Target, a DUF2867 domain-containing protein from Janthinobacterium: MQAITFKARKAGLPPQAAIAPLYQGSDLADAYVVALPNAQAASMDMESLANALFGSQPGWAQKLMVLRDAIVARFGIKTATELTQGGGGRVGIFRIYAVTADEIIVGEDDSHLDFRLSMLRSPHDGAHGSLTLASAVHCHNWLGRAYIMVIRPFHKLIVRHTLSRAARRGFS

Starting design, a 67-residue minibinder: DDDEDIEEFQKKDFITDDDAYEFLKKLQKKEKKKVMKALKAAGASKKALKIGEELVLLAYTSVASFF

Structure prediction before any mutation:
């Protein structure tokens, strides 16, 4: 498969996602979809698929996370270190809220906002199906609302790049 | 505007990790200018301007956490 065939694109919010009740009233709700590159990605367990997605970050993104941790304490926001040390099952810094055969819900609750990410696999698009990543965010206060307003373009960029990158790498 | 810039960037046939990083740096500078201009137009104090700068930096550095 050529790399250009695995470009993530903006999608409608999937009504069948477990987080669908959160779309109404969210401060941010969006979705992006990418074609799955191979039969393994189409059939692997969702926790493994999520680890492949979020574990494939470029080195510069990891370095930015280190810088983030130096900043967030001033805002009462959890560091990446605090997130990875949190209780329960996790995919990297994200807490796992639910897992089924074709969906995994991850996210976090923090002082300024709560967010949920749905990774939903479908067999219907492309040769091996598709993966949709839907986001829903609830802001708790003015800091959360200001933060979401500023982060929105960065979020749009990184979600599409992360999905596209994982697909080009075969979710390996 | 930001949606348009992101859509145009995403039209490239192949986007490397370096391409994405270069675009992210440009986006950070653009967002900083927008936030500072809006805050100054609203009469924001120097303290509020500082917070605005830190929020842009926080947003920029939070890319791997999505939020």
């Amino acid at each position: 498969m050529q790399a250009i065939t695995f470009k993530a694109r903006k999608a409608g919010l999937p009504p069948q996602a477990a987080i669908a009740p959160l779309y109404q009233g969210s401060d941010l709700a969006d979705a992006y979809v990418v074609a799955l590159p191979n039969a393994q990605a189409a059939s692997m367990d969702m926790e493994s698929l999520a680890n492949a997605l979020f574990g494939s970050q470029p080195g510069w993104a990891q370095k930015l996370m280190v810088l983030r941790d130096a900043i967030v304490a001033r805002f009462g926001i959890k560091t990446a270190t605090e997130l990875t040390q949190g209780g329960g099952g996790r995919v990297g810094i994200f807490r796992i809220y639910a897992v089924t055969a074709d969906e995994i819900i991850v996210g976090e609750d923090d002082s300024h906002l709560d967010f949920r990410l749905s990774m939903l696999r479908s067999p219907h698009d492309g040769a091996h199906g598709s993966l949709t990543l839907a986001s829903a965010v609830h802001c708790h206060n003015w800091l959360g609302r200001a933060y979401i307003m500023v982060i929105r373009p960065f979020h749009k960029l990184i979600v599409r790049h992360t999905l596209s990158r994982a697909a080009r790498r075969g979710f390996s | 505007d930001d949606d348009e810039d992101i859509e145009e960037f995403q039209k490239k046939d192949f986007i490397t990790d370096d391409d994405a990083y270069e675009f992210l740096k440009k986006l950070q500078k653009k967002e900083k200018k927008k936030v500072m201009k809006a805050l100054k137009a609203a009469g924001a104090s120097k303290k509020a301007l500082k917070i605005g700068e830190e929020l842009v930096l926080l947003a920029y550095t939070s890319v791997a956490s999505f939020f």

The site was mostly helical and hydrophobic. The binder's first two helices lay along the target's Pro153, Phe154, Leu157 and His161, with acidic side chains meeting nearby lysine and arginines. Its third helix ran between target Leu64, Ile71 and Phe75 on one side and Tyr147, Val150 and Ile151 on the other. Its terminal Phe66 and Phe67 reached in as far as the target's strands.

All structures and binding outcomes here came from computation, and none was measured at the bench. Each trial mutated the incumbent, meaning the best design up to that point.

Trial 1 was Leu58→Tyr, in the third helix, and the variant was predicted to bind about as well as the starting design. Leucine had rested against target Ile71, Val72, Phe75 and Tyr147. Tyrosine gave up Ile71 and Phe75 but reached Arg68 and Ile77 and hydrogen-bonded to His112. That looked like an even exchange, and the start remained the incumbent.

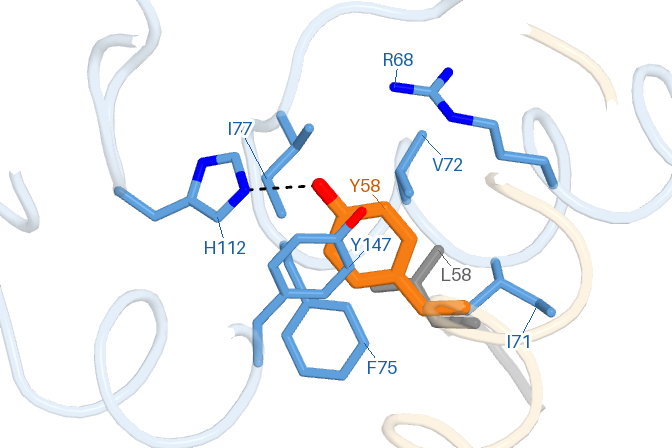
Leu58→Tyr among target Arg68, Ile71, Phe75, His112 and Tyr147, with the old side chain gray, the new one orange and the target blue. Each close-up shows one of several predicted models, with close polar atoms joined by dashes; the description keeps to bonds found in a majority of the models.

For trial 2, Glu31→Asn in the second helix, the computed answer was unchanged binding. Glutamate had lain against target Pro153 and Phe154. The shorter amide kept Phe154 and traded Pro153 for a hydrogen bond to the backbone of Val150, so the charge seemed unnecessary. The mutation was not kept.

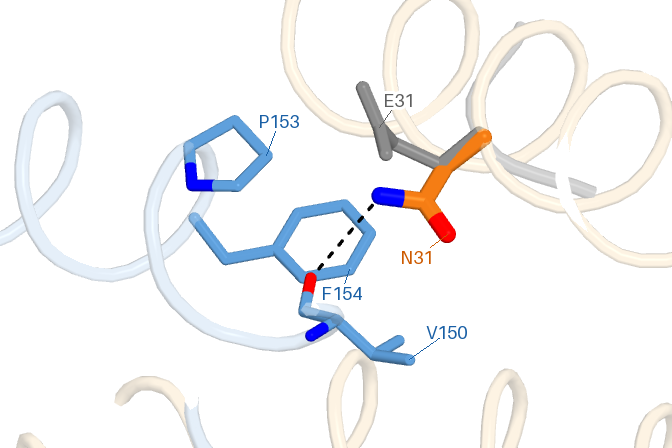
Glu31→Asn beside target Val150, Pro153 and Phe154.

Trial 3 combined Ile6→Gly and Glu7→Met in the first helix, and predicted binding held. Ile6 had touched target Pro153 and Glu7 had formed a salt bridge with Arg160, while neither replacement made a lasting contact. The binder's Asp3 also lost its bridge to target Lys156, though its Asp13 gained one to Arg168. Exposed ion pairs compete with water, which may explain the tolerance. The incumbent stayed.

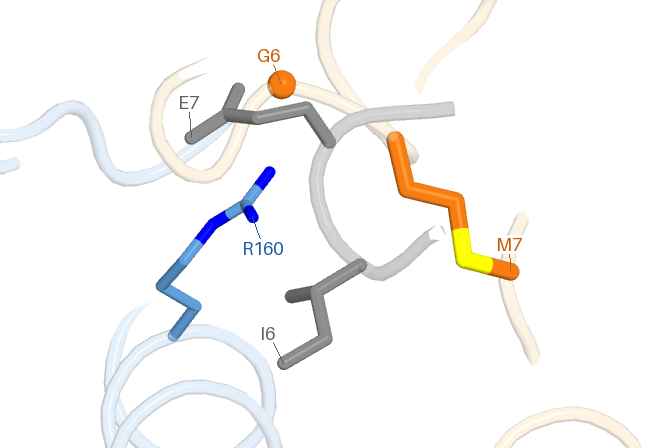
Ile6→Gly and Glu7→Met near target Arg160, with the old binder laid onto the new pose.

Trial 4 made Ser62→Met in the third helix. The predicted verdict was an impaired binder. The serine hydroxyl had hydrogen-bonded to both target Arg68 and Tyr147, whereas methionine only grazed them. Since this mutation came alone, I inferred that a small polar group suited this spot within an otherwise greasy surface. Serine stayed.

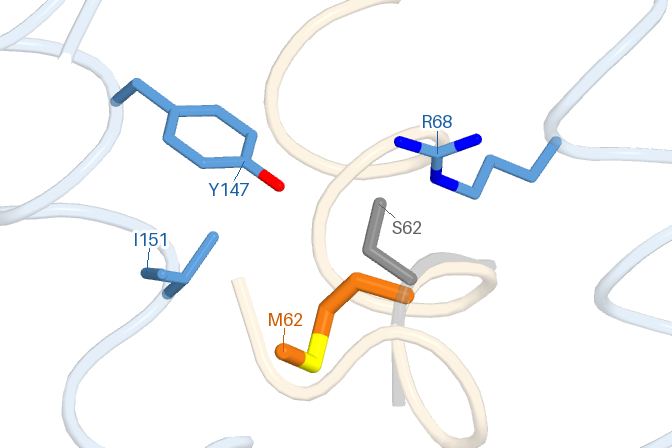
Ser62→Met with target Arg68, Tyr147 and Ile151.

The trial 5 variant, Lys11→Phe with Ala59→Pro, was expected to bind far less tightly than the incumbent. Lys11 had made a backbone hydrogen bond to target Lys7, and Ala59 had nestled against Val150, Ile151 and Phe154. The mutant could not be placed reliably, so there were no new contacts to read. Proline in the middle of the third helix was my suspect, as it breaks helical hydrogen bonding, but it was not tested alone. Both were dropped.

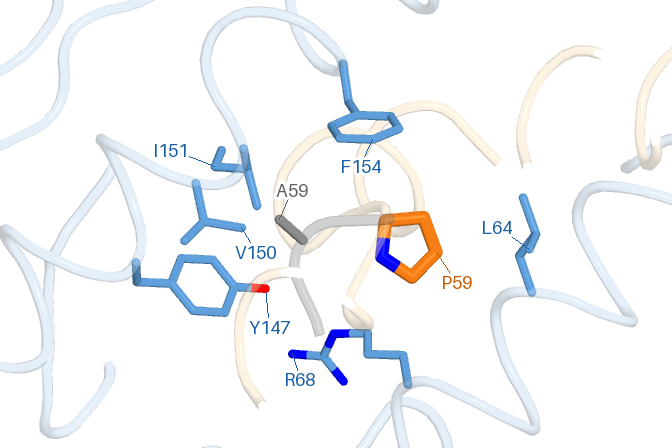
Ala59→Pro with target Tyr147, Val150, Ile151 and Phe154.

In trial 6, Gln10→Phe in the first helix strengthened binding in the model. Glutamine had leaned on target Arg160 and made a backbone hydrogen bond to Lys7. Phenylalanine kept both and added Leu157 and His161, while the binder's Leu27 also came against Leu157. The ring probably covered nonpolar surface that the amide had left open. This became the incumbent.

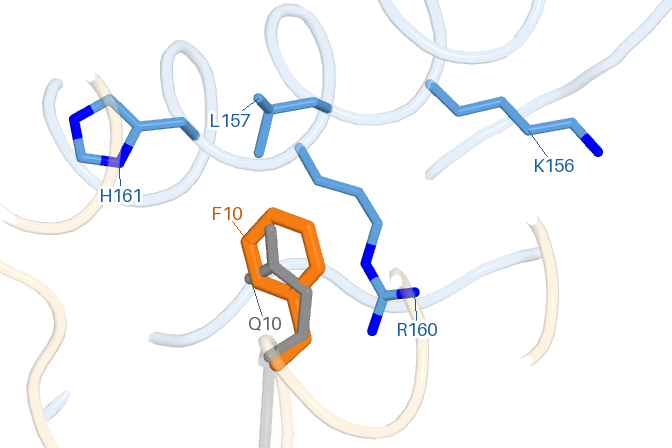
Gln10→Phe with target Lys156, Leu157, Arg160 and His161.

Trial 7 paired Ala59→Leu with Phe67→Met, and predicted binding worsened sharply. Of alanine's target neighbors, leucine retained only Val150. Phe67 had filled a pocket of target Leu28, Phe115, Ser135, Val137, Ile148 and His155, with a backbone hydrogen bond to Tyr147, but methionine held none of it. Crowding at 59, a vacated pocket at 67, or both could have been responsible. Neither mutation was kept.

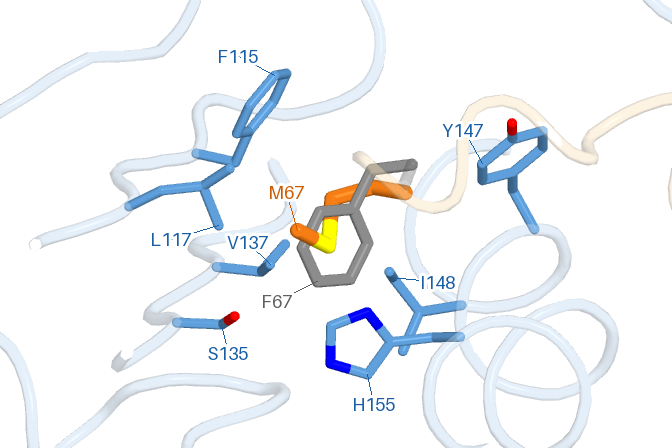
Phe67→Met with target Phe115, Val137, Tyr147, Ile148 and His155.

Trial 8 brought Gln28→Glu and Glu54→Val, and the computed verdict was an equivalent binder. Residue 28, in the second helix, touched target Phe154 either way. Early in the third helix, valine gave up glutamate's salt bridge to target Arg74 but still met Phe75. This ion pair also seemed dispensable, and the incumbent stood.

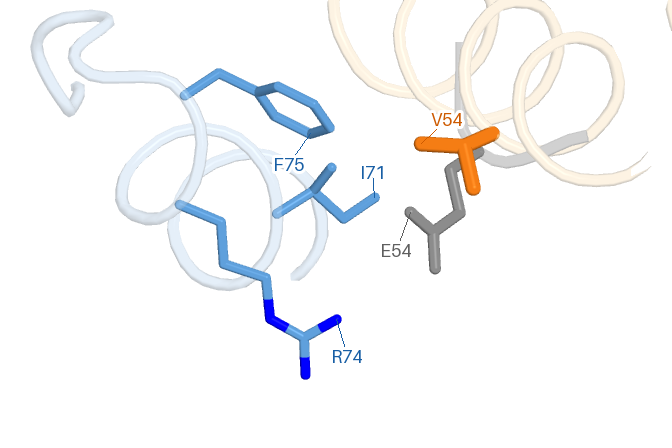
Glu54→Val beside target Ile71, Arg74 and Phe75.

With Ala20→Glu and Val63→Gln, the trial 9 variant was predicted to bind much more weakly. Glu20, in the second helix, kept alanine's contact with target His161 and added a salt bridge to Arg168. Gln63, late in the third, left valine's partner, target Ile158, for Ile93 and Phe94. The whole binder shifted, and its Asp2 and Ile6 came off target Pro153. Either longer side chain might have forced that move, and both were discarded.

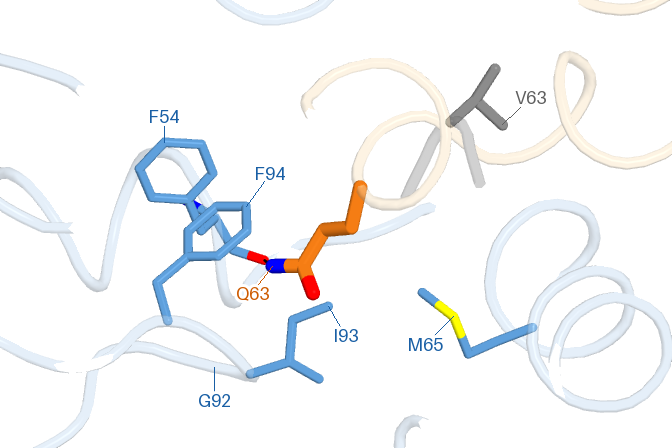
Val63→Gln with target Phe54, Met65, Ile93 and Phe94, the old binder laid onto the new pose.

Trial 10 introduced Ile15→Leu and Glu31→Val, which left modelled binding about where it was. In the loop after the first helix, residue 15 lost its backbone hydrogen bond to target Arg168, and neighboring Phe14 let go of that arginine too. Val31 covered target Pro153 and Phe154 as glutamate had, again suggesting that no charge was needed there. The incumbent was retained.

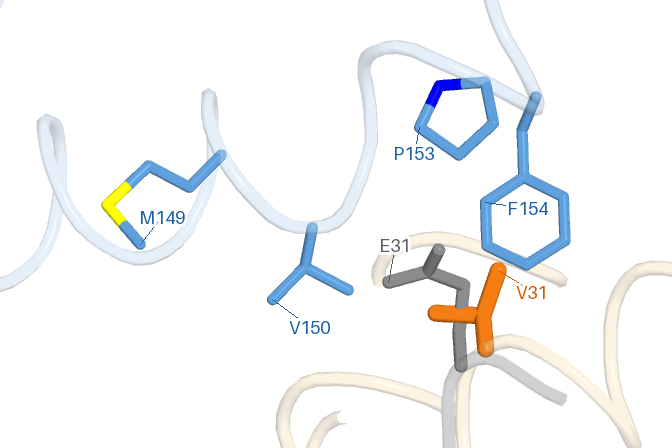
Glu31→Val with target Met149, Val150, Pro153 and Phe154.

Trial 11 concerned Thr61→Ala in the third helix, and predicted binding held steady. Threonine had touched target Leu64, Leu67 and Arg68, and alanine kept the latter two. Its greater liking for helices may have offset the lost contact. The mutation was not adopted.

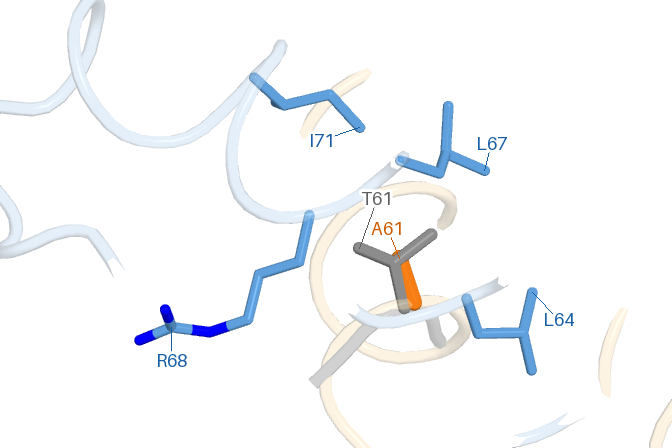
Thr61→Ala beside target Leu64, Leu67, Arg68 and Ile71.

Trial 12 was Phe14→Leu plus Gln28→Gly, with a predicted verdict of no real difference. Leu14 lacked the ring's contact with target Arg168, and Gly28 hardly reached Phe154, which glutamine had lain against. Both side chains appeared to contribute little, and the incumbent stayed.

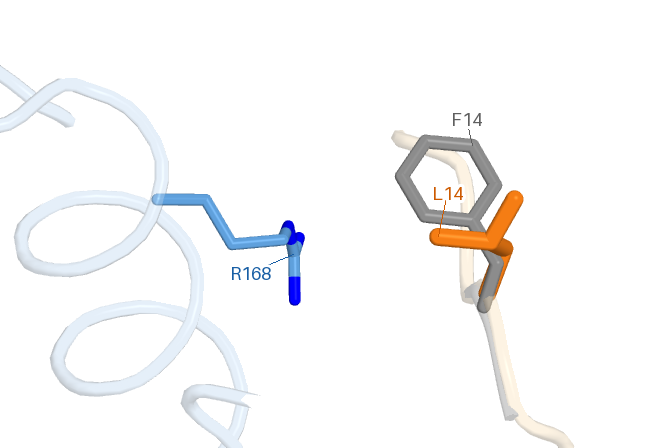
Phe14→Leu near target Arg168.

The trial 13 variant, Glu7→Lys with Ala59→Lys, was expected to bind far worse than the incumbent. Neither lysine found a stable partner, so the bridge to target Arg160 vanished along with alanine's fit against Tyr147, Val150, Ile151 and Phe154. That bridge had been expendable in trial 3, which pointed to the long, charged side chain at 59, although repulsion at 7 could not be excluded. Both were dropped.

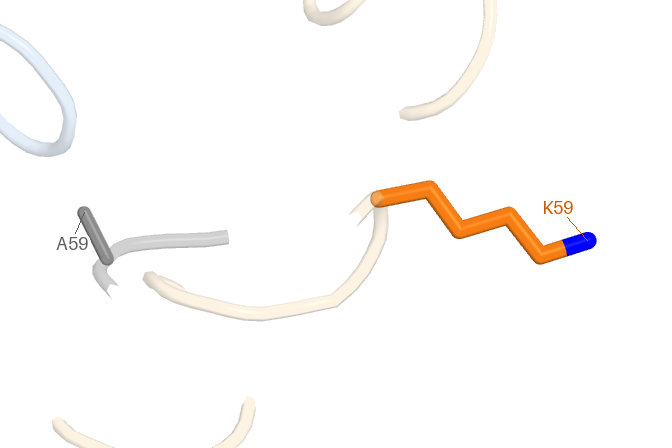
Ala59→Lys, with the old binder laid onto the new pose and no target residue near enough to draw.

In trial 14, Leu55→Ile and Val63→Ser, both in the third helix, together tightened predicted binding. Leu55 had touched target Ala146 and Tyr147, while isoleucine reached Trp142, Leu143 and Ala146. Residue 63 moved from target Ile158 to Ile151 and Phe154, and the binder's Leu24 picked up Ile158. Its Ser62 and Ala64 gained packing as well. The helix may have settled more snugly, but the credit could not be divided. The pair joined Phe10 in the new incumbent.

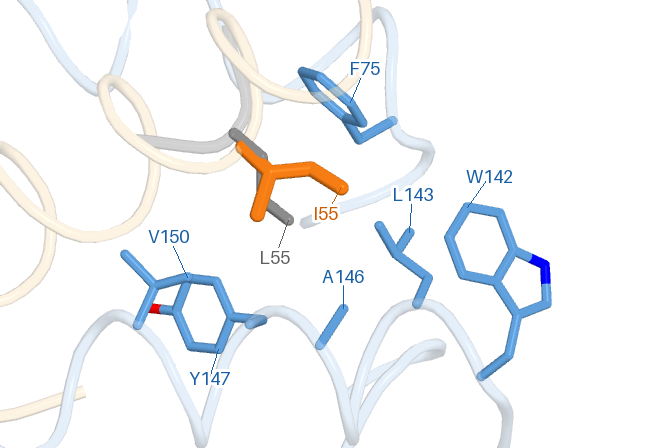
Leu55→Ile among target Trp142, Leu143, Ala146 and Tyr147.

Trial 15 tested Lys12→Asn, just past the first helix, and computed binding stayed level. Both residues hydrogen-bonded to target Lys7 through the backbone, which probably made the side chain unimportant. The binder's Lys11 picked up a similar bond, but the incumbent stood.

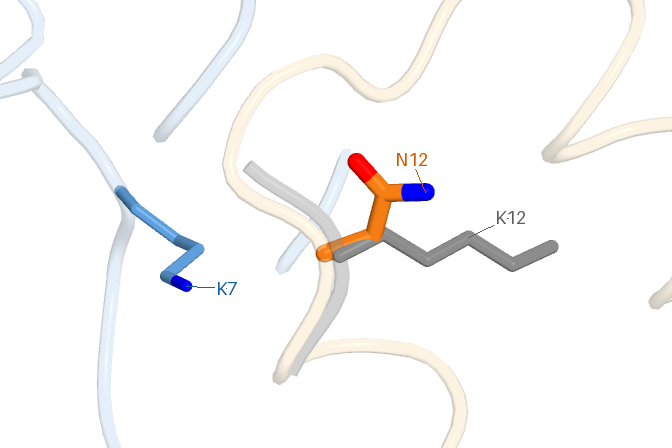
Lys12→Asn beside target Lys7.

Trial 16 made Ala20→Trp and Phe66→Tyr. The predicted verdict was a badly impaired binder. Trp20 added target Leu157 and a hydrogen bond to His161, but the binder's Asp17 lost its own bonds to target His161 and Trp60. Tyr66 hydrogen-bonded to target Thr162 and reached Phe94, yet lost phenylalanine's contacts with Leu117, Leu133 and Ile158 and the backbone bond to His155. Bulk at 20 and a hydroxyl in a greasy pocket were both plausible causes. Neither mutation was kept.

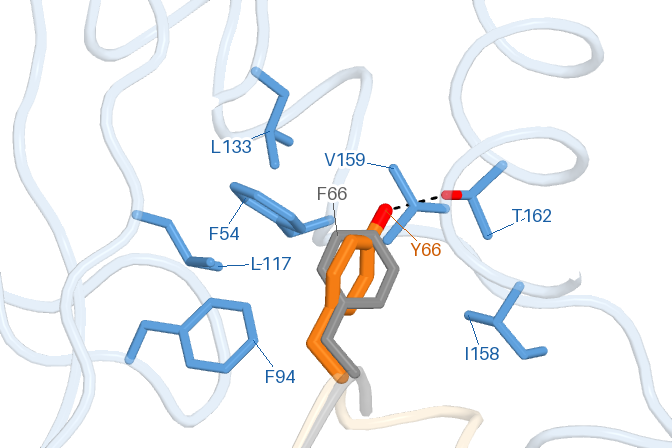
Phe66→Tyr with target Phe54, Phe94, Leu117, Leu133, Ile158 and Thr162.

With Phe23→Leu and Tyr60→Arg, the trial 17 variant was predicted to bind less tightly than the incumbent. Leu23, in the second helix, still met target Leu157. Tyr60, in the third, had spanned target Leu64 and Phe154, but arginine kept only Phe154, and the binder's Ile55 slipped off target Trp142 and Ala146. I suspected the charge on a nonpolar patch, though the pairing left that unproven. The incumbent stayed.

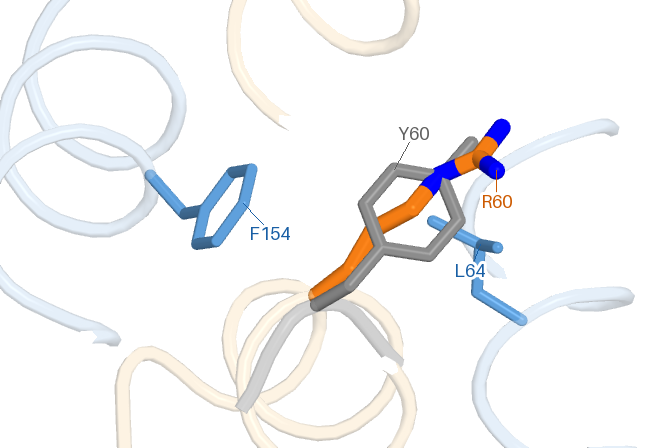
Tyr60→Arg with target Leu64 and Phe154.

The best design overall was therefore the one from trial 14, carrying Gln10→Phe, Leu55→Ile and Val63→Ser. It was predicted to bind far better than the start, with a confidently modelled interface.

Final design: DDDEDIEEFFKKDFITDDDAYEFLKKLQKKEKKKVMKALKAAGASKKALKIGEEIVLLAYTSSASFF

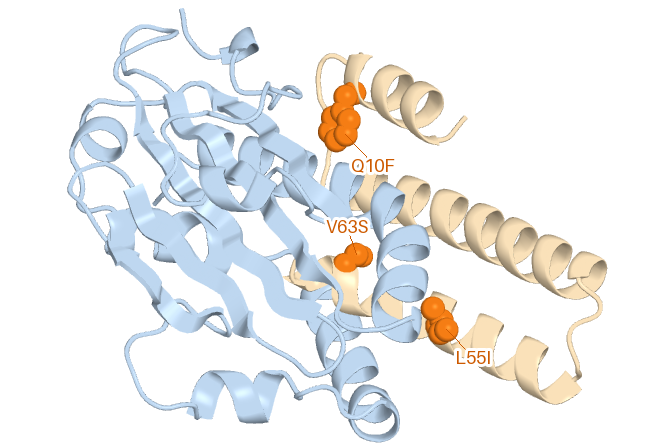
The whole final complex, with the target pale blue, the binder pale orange and side chains that differ from the start as orange spheres.

For this target, the predictions favored a close hydrophobic fit along the binder's third helix and tail. That meant phenylalanines at 66 and 67 in the pockets reaching the target's strands, alanine at 59 against target Val150, Ile151 and Phe154, and tyrosine at 60 across target Leu64 and Phe154. They also favored Ile55 together with Ser63, and a small Ala20 beside target His161, near the binder's hydrogen-bonding Asp17. All of this rested on paired mutations. The cleanest evidence was for an aromatic ring at 10, over target Leu157, Arg160 and His161, and for a small hydroxyl at 62, bonded to target Arg68 and Tyr147.

The predictions argued against methionine at 62 and, less directly, against proline or bulk at 59, larger residues at 20, glutamine at 63, arginine at 60 and replacing either terminal phenylalanine. Binder positions 6, 12, 14, 15, 28, 31, 58 and 61 tolerated the changes tried, and the salt bridges from 7 and 54 appeared optional. New polar contacts did not rescue variants whose modelled packing had been disturbed.